# Fitting a nanobody to a mixed charged and nonpolar site on a DUF3253 protein

This site asks a binder to cover exposed methionine, proline and tryptophan side chains while accommodating nearby arginines and aspartates, whose charges are costly to bury without partners. The target is a DUF3253 domain-containing protein from Pseudomonadota.

Target sequence: MSQESEGHAPETIEQAILDLLTRREPGRTVSPMDVARALGSDHPDDWGPLMQPVRRAAVKLMKEGRLVITRKGRPVDPDDFRGVYRLSLPSDASPDDQGAGNSASV

Starting nanobody: EVKLVESGGGLVQPGGSLRLSCAASGFTFSDAAFGWYRQTPGKQRDLVADIEVDGDTYYGDSVKGRFTISRDNTKNTVYLQMNSLKPEDTAVYYCAAFELDPDAITYWGQGTQVTVSS

Folding the sequences together gives this model.
Amino acid sequence: MSQESEGHAPETIEQAILDLLTRREPGRTVSPMDVARALGSDHPDDWGPLMQPVRRAAVKLMKEGRLVITRKGRPVDPDDFRGVYRLSLPSDASPDDQGAGNSASV
Amino acid sequence: EVKLVESGGGLVQPGGSLRLSCAASGFTFSDAAFGWYRQTPGKQRDLVADIEVDGDTYYGDSVKGRFTISRDNTKNTVYLQMNSLKPEDTAVYYCAAFELDPDAITYWGQGTQVTVSS
């Protein structure tokens, strides 16, 4: 089997997701359309068919603890979610890093 | 039946502005992503801008900073504000709707001509 027979192996898609997440400024999210465009092109005939493979790769990576899928800023159940979602690194999923420790003192 | 109807095209001088509208019907507008694409004869449709369900936007490099995509869910309409127009912006502009669940399906409008006179 030639190495050109699979243009978007699952490992290739996973790498594209992780590369985009790594290149983002800390705390920024990546949309699955951004990943699909990077793998294909800006044309929807190219990126559109990649949306489901990207979703599968994102679900696998979340289950491995390597990213978080969010909807409306909240982590999803990776086995049961629908609609628009975003991708972030686990360390970037915190909604607040102001860090004002509020320990009750005596 | 899905319908996308573009309007607002026309002839404009370089440096001018136009606002394109895309009236959408036949699907739940607030659940769709939208885009504007443009085409010159003999070429593939090029991305101008798209806007996701949550309002996040993405622009082609050649229009970034000059064009603004927006959506109004109460009017089922997508807009493209085009400022600082150049002769190279001359094209047929197409509205696209993206149905992304379960599979990506793209619907296209009929297009509206934009001509920037040199």

All structures and binding effects here come from computation rather than experiment. Numbering runs sequentially along each chain, not by an antibody scheme.

Initially, the binder's acidic CDR2 faces target R37 and R86, while CDR3 covers target M33, P44, W47, G48 and M51. Binder framework residues Y37, L47 and W108 sit around target D42 and P44. Each step starts from the working design, meaning the best so far.

## 1. L100Y/A104S

Here's what L100Y/A104S does to this binder: it sharply lowers predicted affinity. In CDR3, L100 originally rests against target M33, W47 and M51, and A104 against target G48 and M51. The variant has no reliable binding pose. Extra bulk or polarity may suit this greasy patch poorly, but neither replacement can be blamed alone.

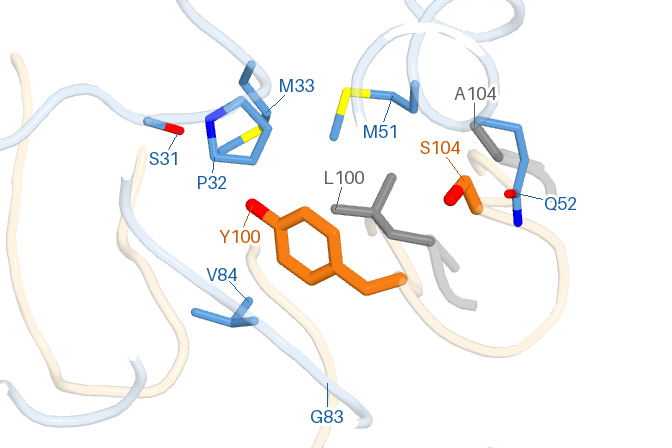
L100Y/A104S near target M33, M51 and Q52, with old side chains gray, new ones orange and target residues blue. Throughout, dashed lines are the polar contacts of just the one model drawn; the text follows the consensus of the predictions, so the two can differ.

## 2. V53S/E99D

In terms of binding, V53S/E99D is predicted to be inferior to the working design. CDR2's V53 lies against target V84, which serine only grazes, while CDR3 position 99 makes no lasting contact either way. Among other shifts, binder D54 loses its salt bridge to target R86. Poorer CDR2 packing is a plausible cause, though E99D could act indirectly.

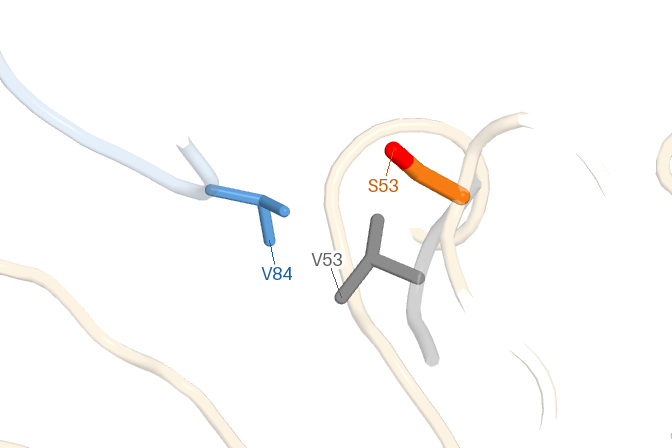
V53S beside target V84.

## 3. P102E

The computed binding change for P102E is a decrease. The backbone of this CDR3 proline hydrogen-bonds to target Q52, whereas glutamate hardly reaches that residue. Proline's ring may hold the loop in a useful shape.

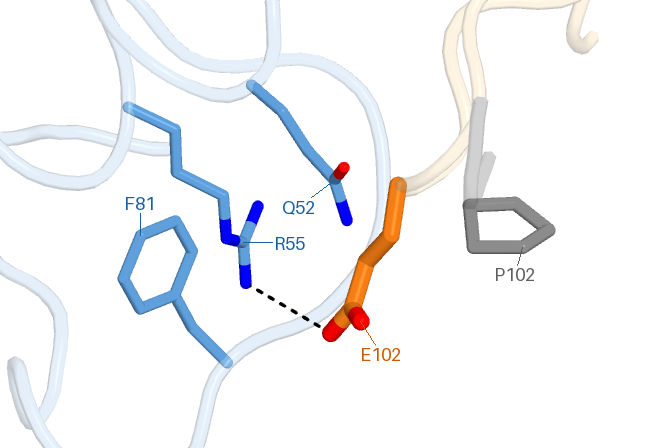
P102E with target Q52, R55 and F81.

## 4. D56K

A note on D56K: it greatly weakens predicted affinity. D56 in CDR2 forms a salt bridge with target R86, and the lysine variant cannot be placed confidently. Reversing the charge probably turns attraction into repulsion. The starting sequence remains the working design.

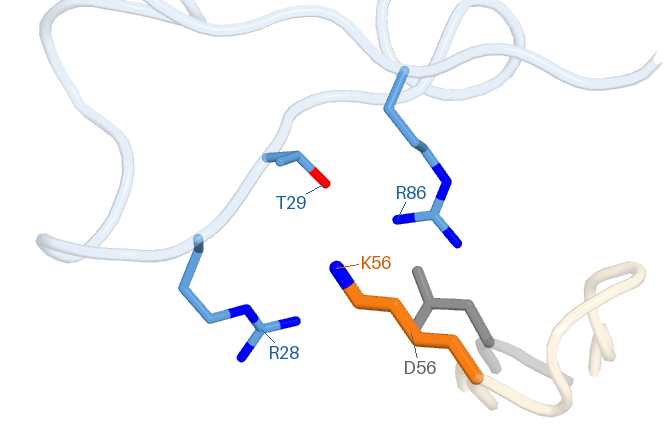
D56K with target R28, T29 and R86.

## 5. A104V

Here's what A104V does: it raises predicted affinity. Valine keeps alanine's contacts with target G48 and M51 and also reaches target W47. Its two extra methyl groups likely fill spare room against the nonpolar helix surface. A104V joins the working design.

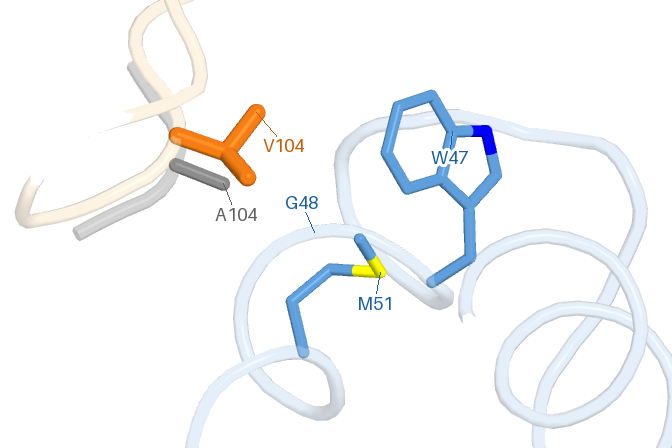
A104V against target W47, G48 and M51.

## 6. P102I

For binding the target, P102I is expected to fall short of the working design. The backbone hydrogen bond to target Q52 survives, and binder D56 even gains a salt bridge to target R28, so contacts don't explain the loss. Together with P102E, this suggests that proline's conformational restraint matters.

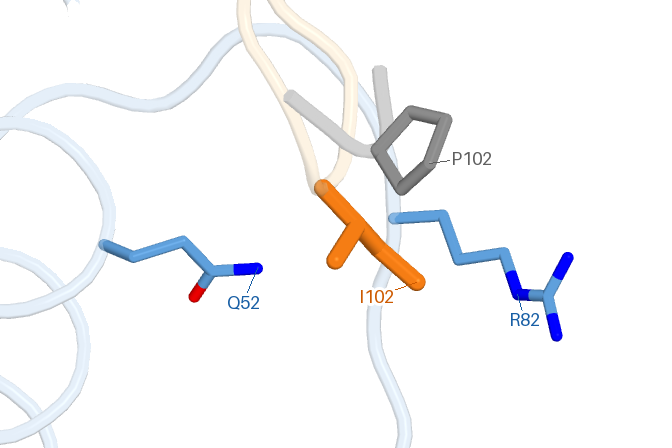
P102I near target Q52 and R82.

## 7. D50I/T106S

The predicted change for D50I/T106S is a large drop in binding. Beforehand, CDR2's D50 pairs with target R37 and CDR3's T106 touches target P44. Afterward, no dependable pose emerges. Isoleucine cannot balance the arginine's charge and serine lacks threonine's methyl group, so either could contribute.

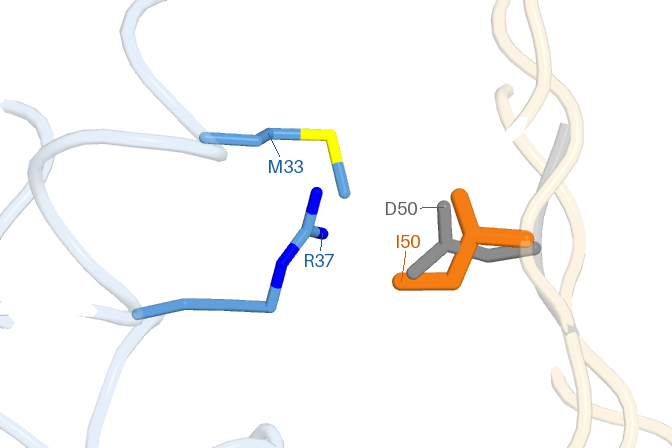
D50I overlaid on the earlier design's pose, near target M33 and R37.

## 8. L100V/T106W

As for L100V/T106W, it greatly weakens modelled affinity. In the working design, binder L100 only brushes target W47, while binder T106 sits on target P44. The variant's placement is uncertain. Valine may be too short or tryptophan too bulky, and this step cannot separate the two.

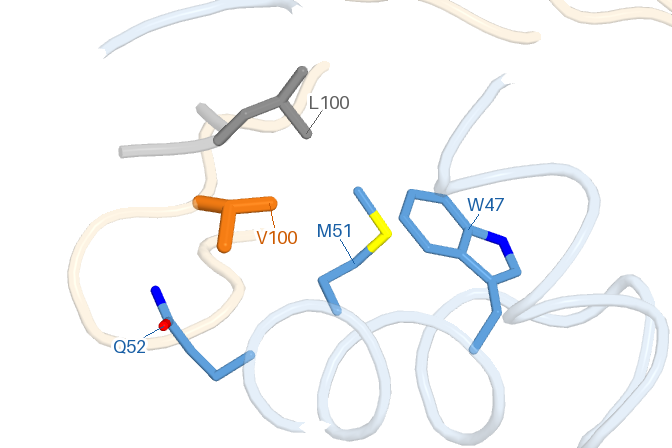
L100V overlaid on the earlier design's pose, with target W47, M51 and Q52.

## 9. D103S

What D103S does is lower predicted affinity. Aspartate and serine at this CDR3 position both make only glancing contact with target Q52, so the contacts leave the result unexplained.

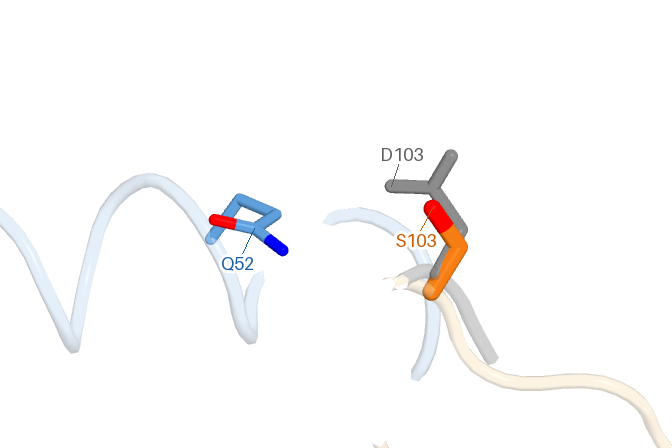
D103S beside target Q52.

## 10. F98H

In predicted binding, F98H leaves the binder far inferior to the working design. F98 in CDR3 lies against target P44 and W47, and the histidine variant finds no convincing pose. A smaller, more polar ring is presumably a poor partner for these nonpolar rings.

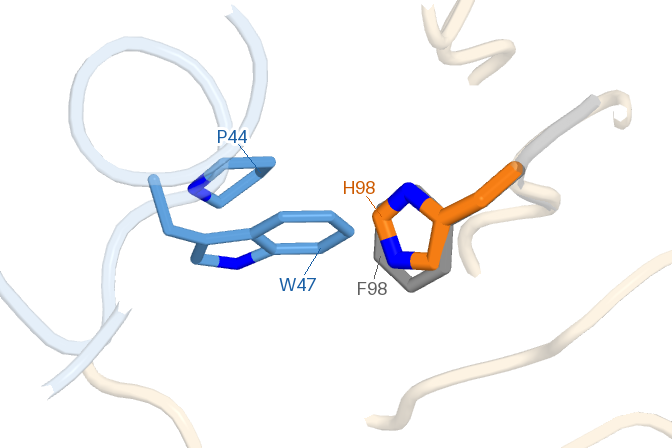
F98H overlaid on the earlier design's pose, beside target P44 and W47.

## 11. E52H/V104L

The computed change for E52H/V104L is a steep decrease in binding. CDR2's E52 hydrogen-bonds to target S31, touches M33 and pairs with R86, although it sits near the target's negative D34. Histidine retains only contact with R86. At binder position 104, leucine keeps target M51 but loses W47 and G48.

The pose also shifts. Binder L100 gains a backbone hydrogen bond to target G83, but hydrogen bonds to target D42 and Q52 disappear, as does binder F98's contact with target P44. Either replacement could drive this rearrangement.

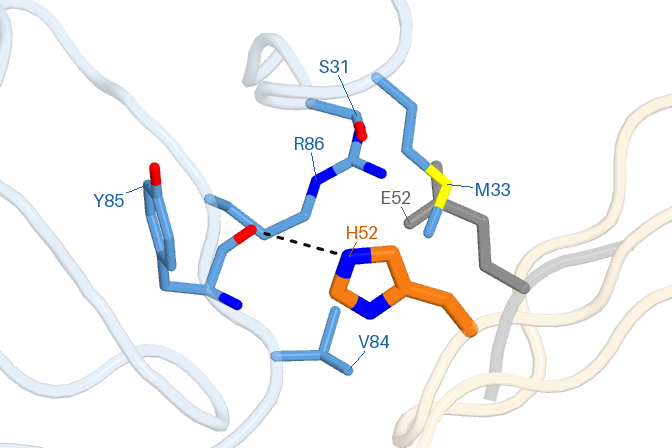
E52H among target S31, M33, V84 and R86.

## 12. V53T/Y58F

A note on V53T/Y58F: it weakens predicted affinity. Both CDR2 positions keep their contacts, 53 with target V84 and 58 with target R37. One gains a hydroxyl and the other loses one, but the contacts reveal no clear cause. The working design still carries only A104V.

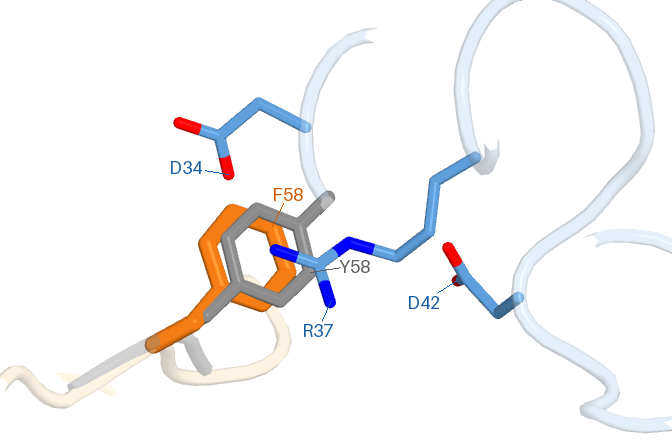
Y58F near target D34, R37 and D42.

## 13. D54E

Here's what D54E does: it raises computed affinity. In the working design, this CDR2 aspartate only skims target V84 and R86, and glutamate similarly skims target K72 and R86. Meanwhile, binder Y58 gains a hydrogen bond to target D42 as binder Y37 loses one. Longer reach toward positive charges may help, though the contacts don't establish that. D54E is carried forward.

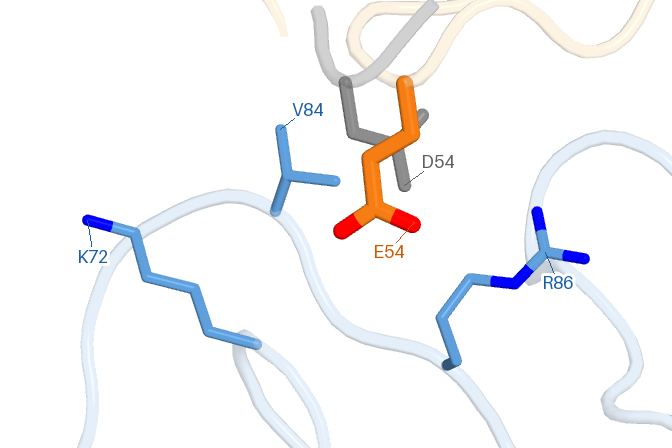
D54E with target K72, V84 and R86.

## 14. E52Q/Y58K

In terms of binding, E52Q/Y58K is predicted to be superior to the working design. Binder Q52 gives up glutamate's salt bridge to target R86 but keeps the contacts with target S31 and M33. Its neutral amide also hydrogen-bonds to target D34, replacing a like-charge encounter.

Binder K58 trades tyrosine's hydrogen bond to target D42 for a salt bridge, despite lying against the target's positive R37. Elsewhere, binder E54 pairs with target R86, and binder Y37 regains its bond to the target D42 backbone. Better charge matching plausibly explains the gain, although neither replacement is tested alone. Both are kept.

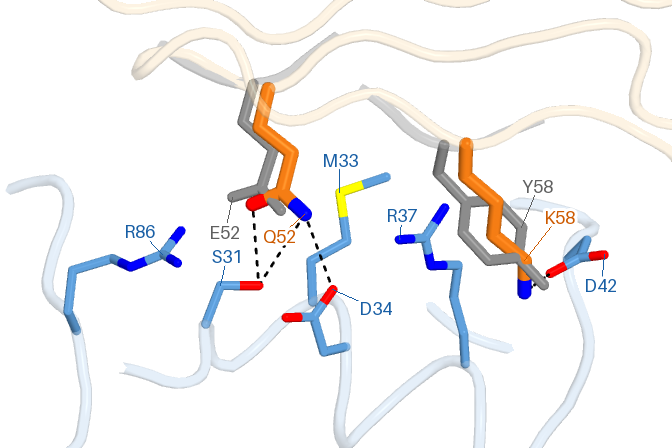
E52Q/Y58K with target S31, M33, D34, R37, D42 and R86.

## 15. D50F/V104Y

The modelled binding change for D50F/V104Y is a large decrease. Binder F50 touches target M33 and R37 but forfeits aspartate's salt bridge, while binder Y104 meets the same three residues as valine. Nearby packing rearranges, with binder K58 no longer resting on target R37 and binder L100 leaving target W47 for M51 and V84. The lost charge pair and added bulk are both suspects.

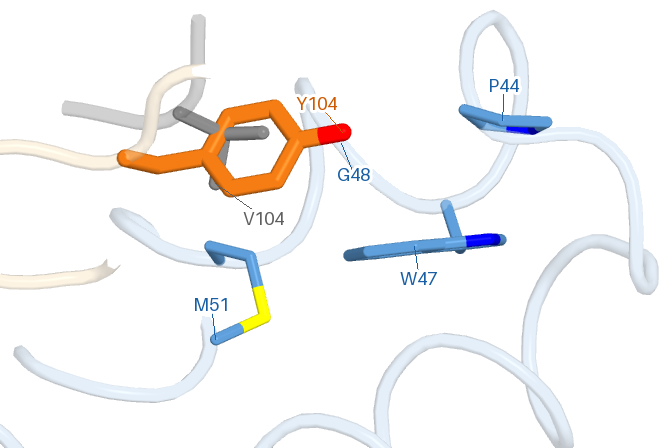
V104Y against target P44, W47, G48 and M51.

## 16. K58W

As for K58W, it greatly weakens expected affinity. Tryptophan loses lysine's salt bridge to target D42 and makes only marginal contact there and with target R37. Binder Q52 also loses contact with target M33. A large neutral ring seems a poor substitute for the charge pair, so lysine stays.

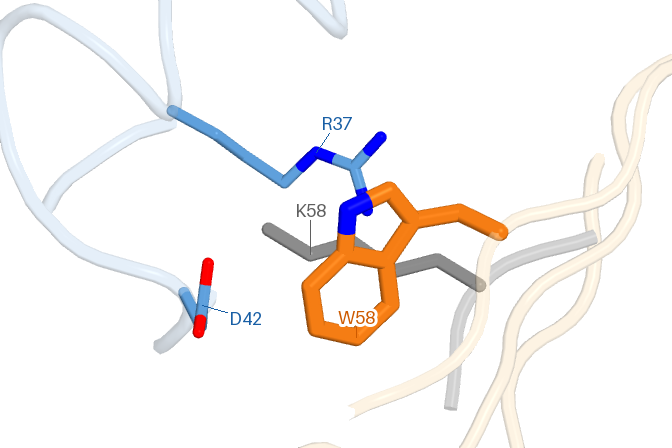
K58W near target R37 and D42.

## The resulting design and what this target wants

The best design is E52Q/D54E/Y58K/A104V, with a confidently modelled interface and far better predicted binding than the start.

Final sequence: EVKLVESGGGLVQPGGSLRLSCAASGFTFSDAAFGWYRQTPGKQRDLVADIQVEGDTKYGDSVKGRFTISRDNTKNTVYLQMNSLKPEDTAVYYCAAFELDPDVITYWGQGTQVTVSS

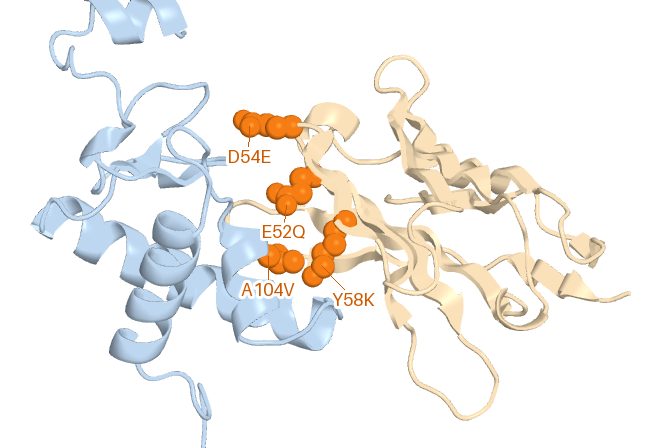
The final complex, with the target pale blue, the binder pale orange and the E52Q/D54E/Y58K/A104V side chains as orange spheres.

The predictions favor a CDR2 matched to each local charge: D50 for target R37, E54 and D56 for target R86, a neutral amide at 52 for target S31 and D34, and lysine at 58 for target D42. Binder V53 adds nonpolar contact with target V84.

In CDR3, they favor F98, L100 and V104 over the target's P44, W47 and M51 patch, with P102 and D103 retained beside target Q52. Binder Y37, T106 and W108 complete the cover around target P44.

The clearest things to avoid on the binder are positive charge at 56, tryptophan at 58, a polar ring at 98, serine at 103 and loss of proline at 102. Hydrophobic residues at 50, changes at 100 or 106, and residues larger than valine at 104 also fare badly in the predictions, but they appear only in paired replacements, so those warnings are less certain.